# A nanobody against a bacterial XdhC-CoxI domain-containing protein

The surface covered by the binder combines helices, strand residues and loops, with acidic side chains lying among aromatic and aliphatic ones. It belongs to a bacterial XdhC-CoxI domain-containing protein, and the binder is a 115-residue nanobody. All structures and all effects of sequence changes are inferred from computer predictions, not measured.

Target sequence: MRETLAILETLEKLKSKGEKAALATVVRTAGSTYRKEGAKMLISEKGETVGSISAGCLEADVLEIVPNVIQSGEPKLLRYDNTAPEDVIWGLGLGCNGVVEVFVESVE

Starting binder: EVQLVESGGGLVQAGESLRLSCAASGSTFGFQAAGWYRQPPGKQREGVAAIDFLGRTAYAESVKGRFAISKANAKNTVYLQMNSLRPEDTAVYYCKVQRRGRSYWGQGTQVTVSS

Numbering is sequential along each chain and follows no antibody scheme. The site includes target residues A55 to D61, E64, L78 to N82, and much of the stretch from E86 to C96. The starting binder has no reliably modelled position on the target. Substitutions always refer to the binder, and each variant is compared with its parent, the best design so far.

## 1. A50E+F53Y+L54I+R100D

With A50E+F53Y+L54I in CDR2 and R100D in CDR3, the binder is expected to bind less tightly. Neither parent nor variant docks convincingly, so contacts offer no explanation. The added negative charge may suit an acidic surface poorly, and the starting design remains the parent.

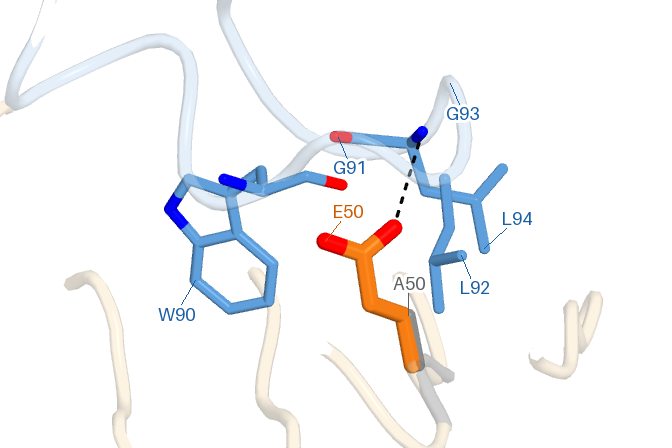
A50E near target W90, L92 and L94, with the old binder laid onto the new pose, the old side chain gray, the new one orange and target residues blue. These views use one predicted model apiece and draw its polar contacts as dashes; only those that persist from model to model count as bonds in the text.

## 2. G101R

If the binder undergoes G101R, its complex is predicted to form less readily. A flexible CDR3 glycine becomes a long, positively charged residue, but the binder's placement stays uncertain and the cause is unclear. The substitution is dropped.

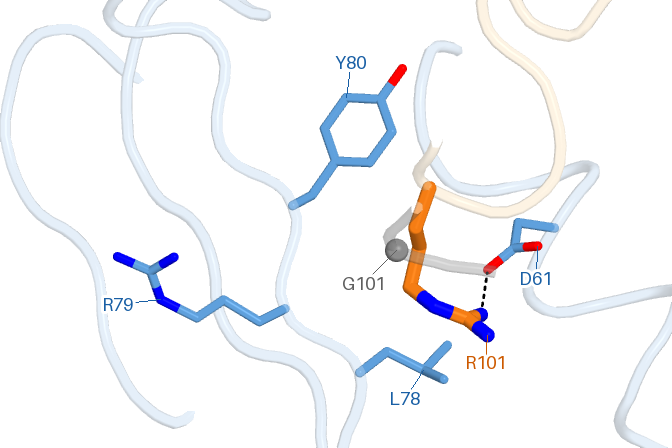
G101R beside target D61, L78, R79 and Y80.

## 3. F53Q+L54I+K96I+R100Q

With F53Q+L54I+K96I+R100Q in place, the modelled binder plausibly binds worse. CDR2 loses an aromatic ring and CDR3 loses two positive charges. Without a dependable structure, no single substitution can be blamed, and none is kept.

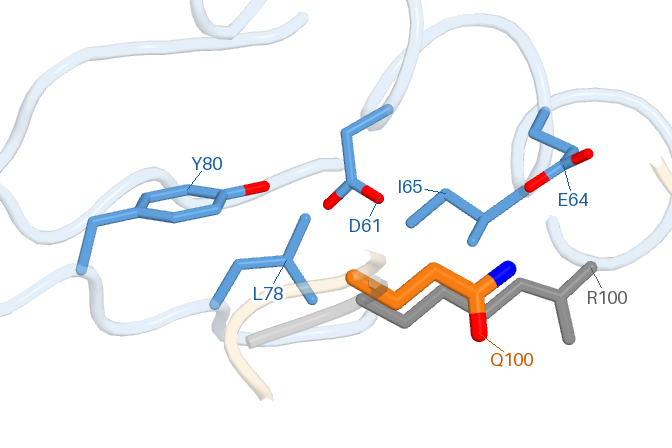
R100Q beside target D61, E64 and Y80.

## 4. R56N+G101R

With R56N+G101R, the predicted affinity falls. The pair removes an arginine from CDR2 and adds one to CDR3, leaving net charge unchanged. The docking is still unresolved, and the parent stands.

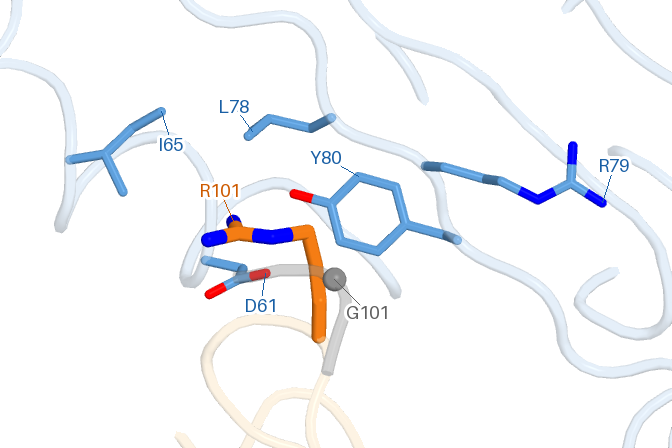
G101R near target D61, I65, R79 and Y80.

## 5. Q98R

As a result of Q98R, computed affinity roughly holds. The extra positive charge in CDR3 does not settle the binder onto the target, so there are no trustworthy contacts to compare. The parent keeps its glutamine.

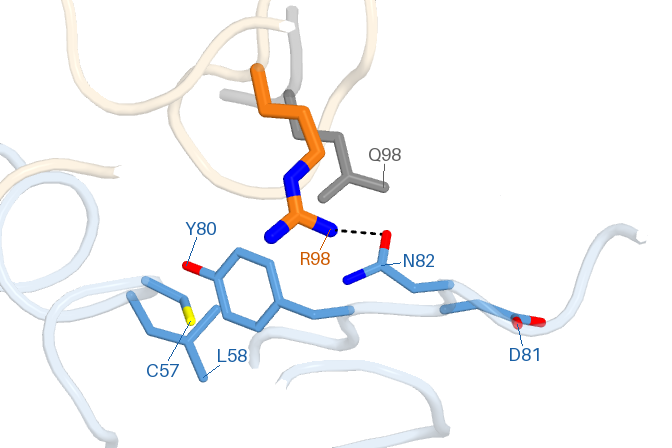
Q98R beside target Y80, D81 and N82.

## 6. A58Y

With A58Y, the binder is expected to bind more weakly. A large phenolic ring replaces a methyl group in CDR2. Crowding is possible, though neither model is certain enough to show it, and alanine stays.

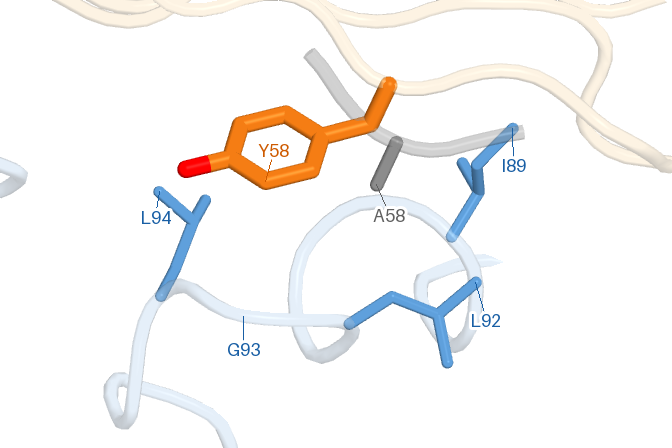
A58Y beside target I89, L92, G93 and L94.

## 7. A33M+F53Y

After A33M+F53Y, the complex is predicted to form more readily. The binder now takes up a defined position, in which M33 of CDR1 rests against target C57 and W90, and Y53 of CDR2 against target A60.

Methionine's flexible, nonpolar chain can reach further than alanine, while tyrosine keeps the aromatic ring and adds a hydroxyl. Either or both may account for the gain. This variant becomes the parent.

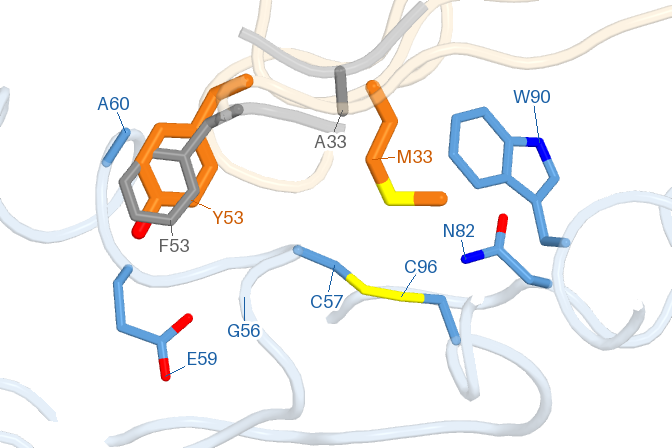
A33M+F53Y with target C57, A60 and W90.

## 8. D52A+Y59E+K96R+G101R

With D52A+Y59E+K96R+G101R, the model suggests much better binding. In CDR2, D52 only grazed target G56, W90 and L94, whereas A52 sits against target G56 and C57, perhaps because a small neutral group is easier to bury. Binder position 59 stays peripheral, its glutamate just brushing target L92.

In CDR3, R96 keeps the lysine's salt bridge to target D87, and adds a hydrogen bond to the E86 backbone and contact with W90. Where glycine made little contact, R101 pairs with target D61 and lies against Y80. Binder Q32 also gains contact with target Y80, and M33 with target C96. In the framework, Y37 trades hydrogen bonds to target D87 and W90 for one to the E86 backbone, and R45 loses its salt bridge to target E86.

G101R was unfavorable in the starting design, so its effect may depend on context, but the credit here cannot be divided. All four substitutions are carried forward.

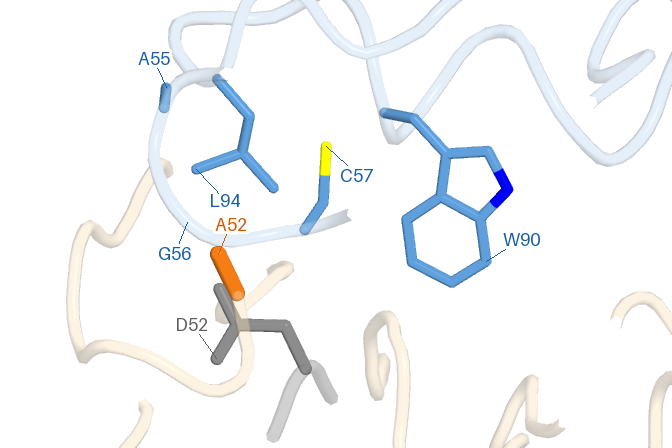
D52A beside target G56, C57, W90 and L94.

## 9. Q98R

With Q98R, the predicted affinity rises. Glutamine was hydrogen-bonded to target N82. Arginine preserves that bond, adds one to the target's D81 backbone and lies against W90, although binder R56 loses contact with target Y34.

The substitution made little difference in variant 5, which suggests that arginine's longer reach helps only once the rest of the binder is seated. R98 joins the parent.

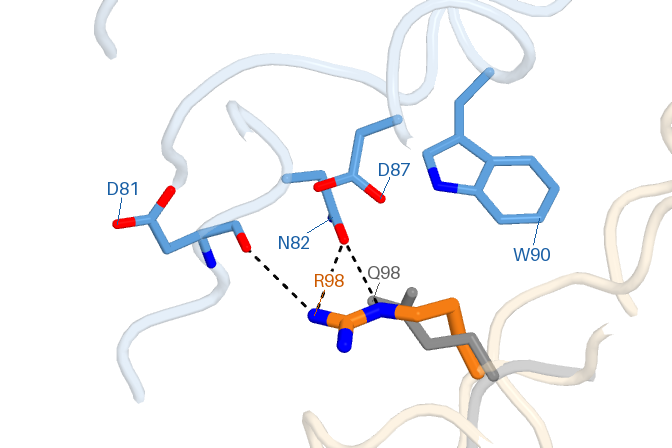
Q98R with target D81, N82, D87 and W90.

## 10. A50Y

As a result of A50Y, computed affinity decreases sharply. A50 in CDR2 fitted against target I89, W90 and L94, and with tyrosine the binder no longer docks reliably. This hydrophobic cluster probably leaves little room beyond a methyl group. Alanine is retained.

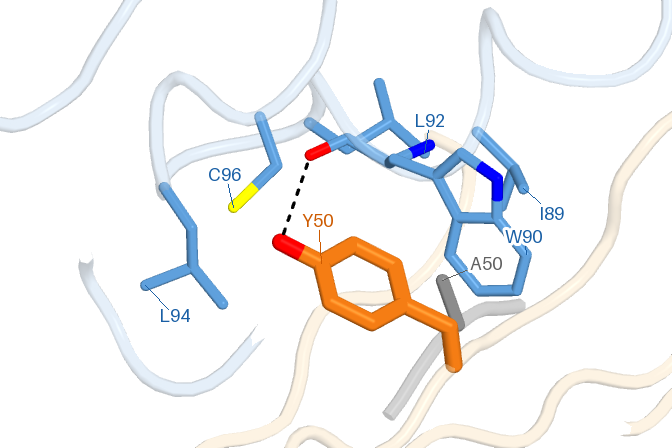
A50Y among target I89, W90, L92 and L94.

## 11. R101F

With R101F, the binder is expected to bind far less tightly. Phenylalanine still touches target R79 and Y80, and also lies against L78 and D61, but cannot form arginine's salt bridge to D61. Binder Q32 gains contact with target C57 and L58, while CDR2 loses ties to target G56, C57 and E59. Nonpolar contact apparently cannot replace the charge pair, and R101 stays.

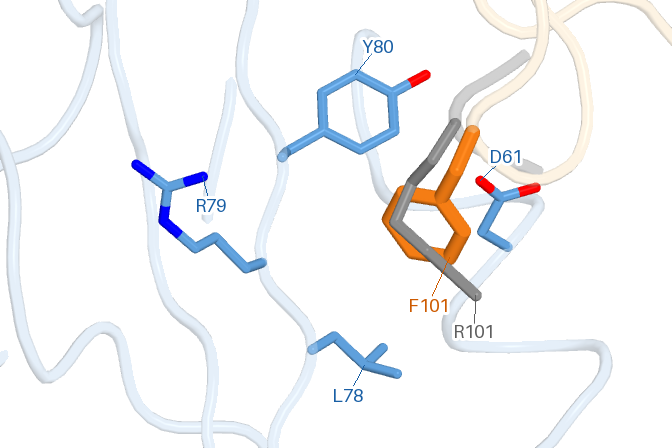
R101F beside target D61, L78, R79 and Y80.

## 12. Y53R+R96F

If the binder undergoes Y53R+R96F, its complex is predicted to form much less readily. Y53 had rested on target A60 with its backbone bonded to G56, and R96 had engaged target E86, D87 and W90. The variant has no dependable placement. Phenylalanine can supply neither the salt bridge nor the side-chain hydrogen bond at position 96, although Y53R may also contribute. Both are discarded.

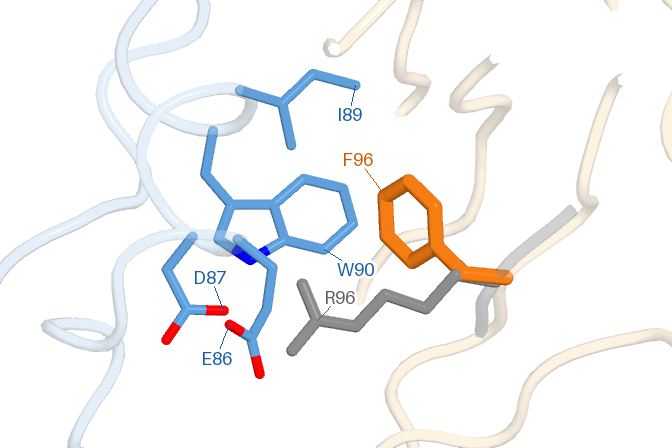
R96F near target E86, D87 and W90, with the variant laid onto the earlier design's pose.

## 13. Q32H

With Q32H in place, the modelled binder plausibly binds far worse. This CDR1 glutamine lay against target D61 and Y80, whereas histidine touches D61 and A60 and leaves Y80.

In CDR2, A52 exchanges target C57 for L94, and L54 loses its backbone bond to target G56 and its contact with E59. The rigid ring may fit differently enough to displace the neighboring loop. The parent is unchanged.

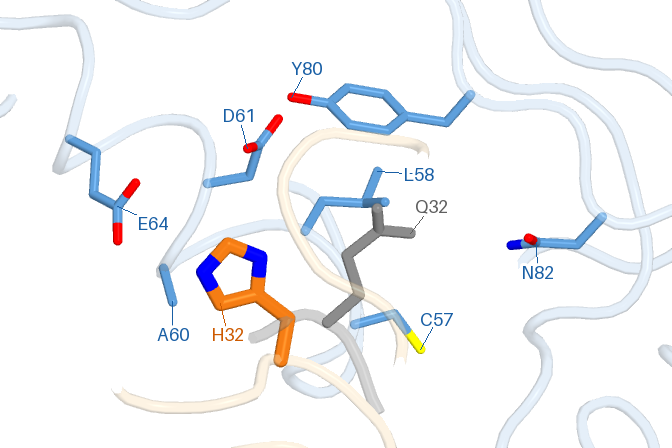
Q32H among target A60, D61 and Y80.

## 14. F29L+L54I+R98W+R99G

With F29L+L54I+R98W+R99G, the predicted affinity falls steeply, and the docking becomes uncertain. F29 in CDR1 only skimmed target E64, but L54 held target G56 and E59, R98 bonded to target D81 and N82, and R99 formed a salt bridge with E64. Losing both arginines is a likely cause, though the effects are not separated. None is adopted.

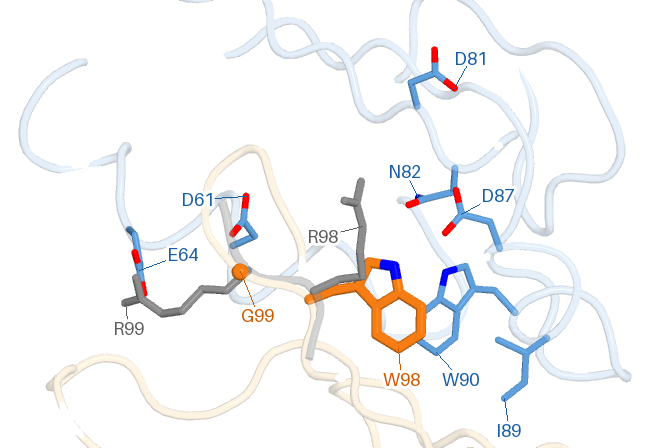
R98W+R99G near target E64, D81, N82 and W90, with the variant laid onto the earlier design's pose.

## 15. R56I+A58F

As a result of R56I+A58F, computed affinity drops markedly. In CDR2, I56 keeps contact with target A55 and reaches L94, but loses arginine's hydrogen bond to the G93 backbone. F58 touches target I89, L92 and G93, where alanine touched L92, G93 and L94. The lost bond, the added bulk or both may be responsible, and the parent stands.

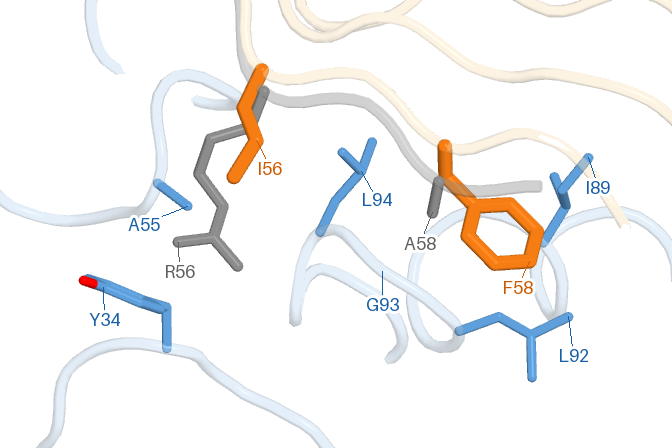
R56I+A58F with target A55, I89, L92, G93 and L94.

## 16. I51P

With I51P, the binder is expected to bind much more weakly. I51 in CDR2 hardly meets target L94, so direct contact does not explain why the variant loses its defined position. Proline restricts the backbone and lacks an amide hydrogen, which may distort the segment carrying binder A50 and A52. Isoleucine stays.

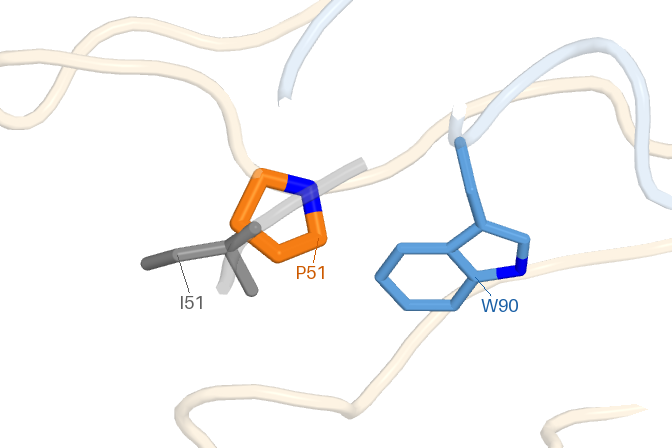
I51P near target W90.

## 17. G35V

After G35V, the complex is predicted to form far less readily. Valine in CDR1 presses against target I89 and W90, which glycine scarcely reached. However, binder Y37 loses target I89, and R96 loses its hydrogen bond and packing with target E86. Binder Q32 gains a bond to the target's C57 backbone. The branched side chain probably wedges the surfaces apart, and glycine is kept.

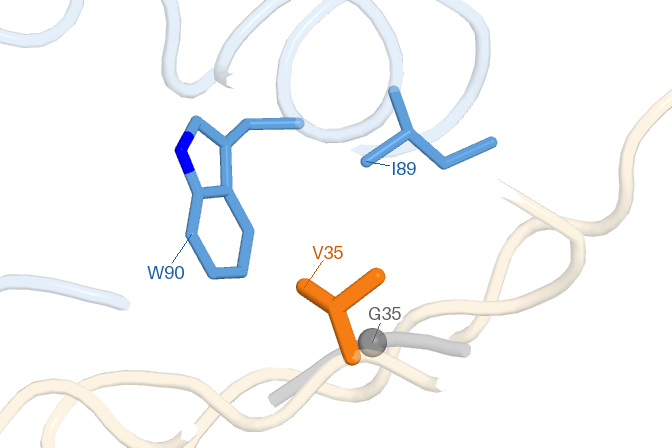
G35V beside target I89 and W90.

## 18. L54I

With L54I, the model suggests weaker binding. Leucine lay against target G56 and E59, with a backbone hydrogen bond to G56. Isoleucine touches A55 and G56 but loses both that bond and E59. Binder A52 also leaves target C57, and binder A58 leaves target G93. Branching closer to the backbone may shift CDR2 even though side-chain size is unchanged. Leucine remains.

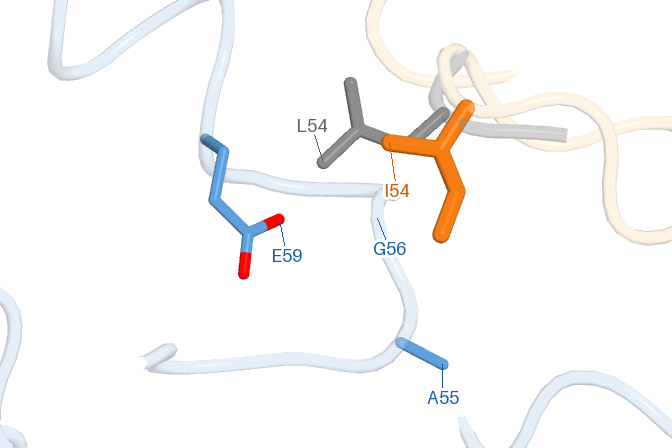
L54I with target A55, G56 and E59.

## 19. R98Y

With R98Y, the predicted affinity falls substantially. Tyrosine hydrogen-bonds to target N82 and rests against it, but gives up the D81 backbone and W90. Binder Q32 gains a bond to the target's C57 backbone, while A52 loses target G56 and C57, and L54 loses target E59.

Glutamine, arginine and tyrosine all reach N82, so arginine's advantage probably lies in its additional contacts. R98 is retained.

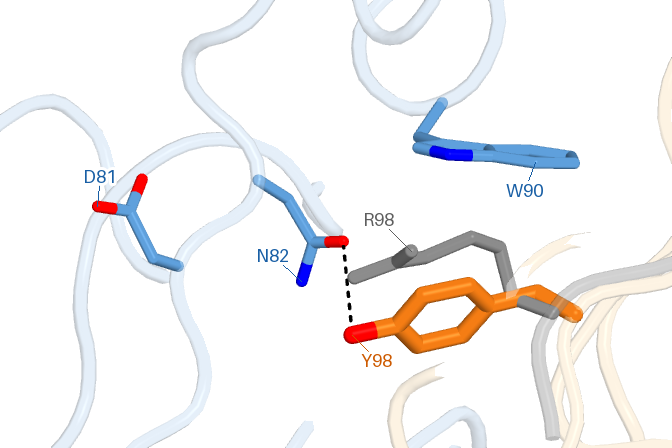
R98Y beside target D81, N82 and W90.

## The resulting design and what the target favors

The best design is variant 9, which carries A33M+D52A+F53Y+Y59E+K96R+Q98R+G101R. It is predicted to bind far better than the starting design, although its modelled interface is only moderately certain.

Final binder: EVQLVESGGGLVQAGESLRLSCAASGSTFGFQMAGWYRQPPGKQREGVAAIAYLGRTAEAESVKGRFAISKANAKNTVYLQMNSLRPEDTAVYYCRVRRRRRSYWGQGTQVTVSS

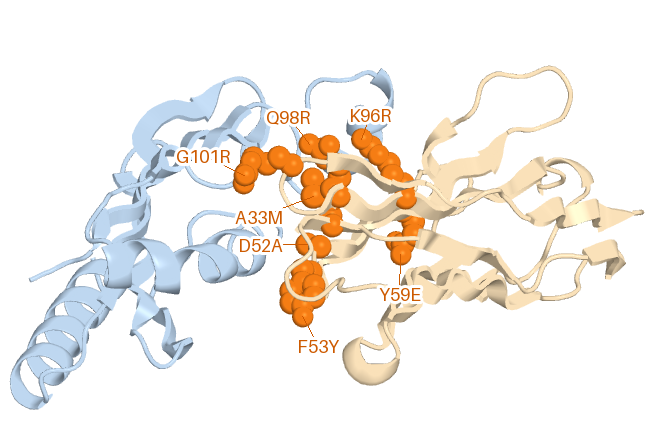
The whole final complex, with the target pale blue, the binder pale orange and side chains that differ from the start as orange spheres.

The predictions favor an arginine-rich CDR3 facing the target's acidic and polar groups. Binder R96 pairs with target D87, R99 and R100 with E64, and R101 with D61, while R98 bonds to the D81 backbone and N82. Single substitutions support arginine most directly at positions 98 and 101.

Around the target's hydrophobic I89, W90, L92 and L94, they favor small residues: binder G35, A50 and, less conclusively, A58. Flexible M33 reaches target W90 and C96, and framework Y37 meets target E86 and I89.

Along the target stretch from A55 to D61, shape and backbone pairing appear to matter. The favored binder has a small A52, an aromatic Y53 and leucine at 54, the last two bonded through their backbones to target G56. Binder R56 bonds to the target's G93 backbone, G30 pairs backbones with target D61, and flexible Q32 spans target D61 and Y80.

The models argue against aromatic replacements for the CDR3 arginines, added bulk at binder positions 35, 50 and 58, proline at 51, histidine at 32 and isoleucine at 54.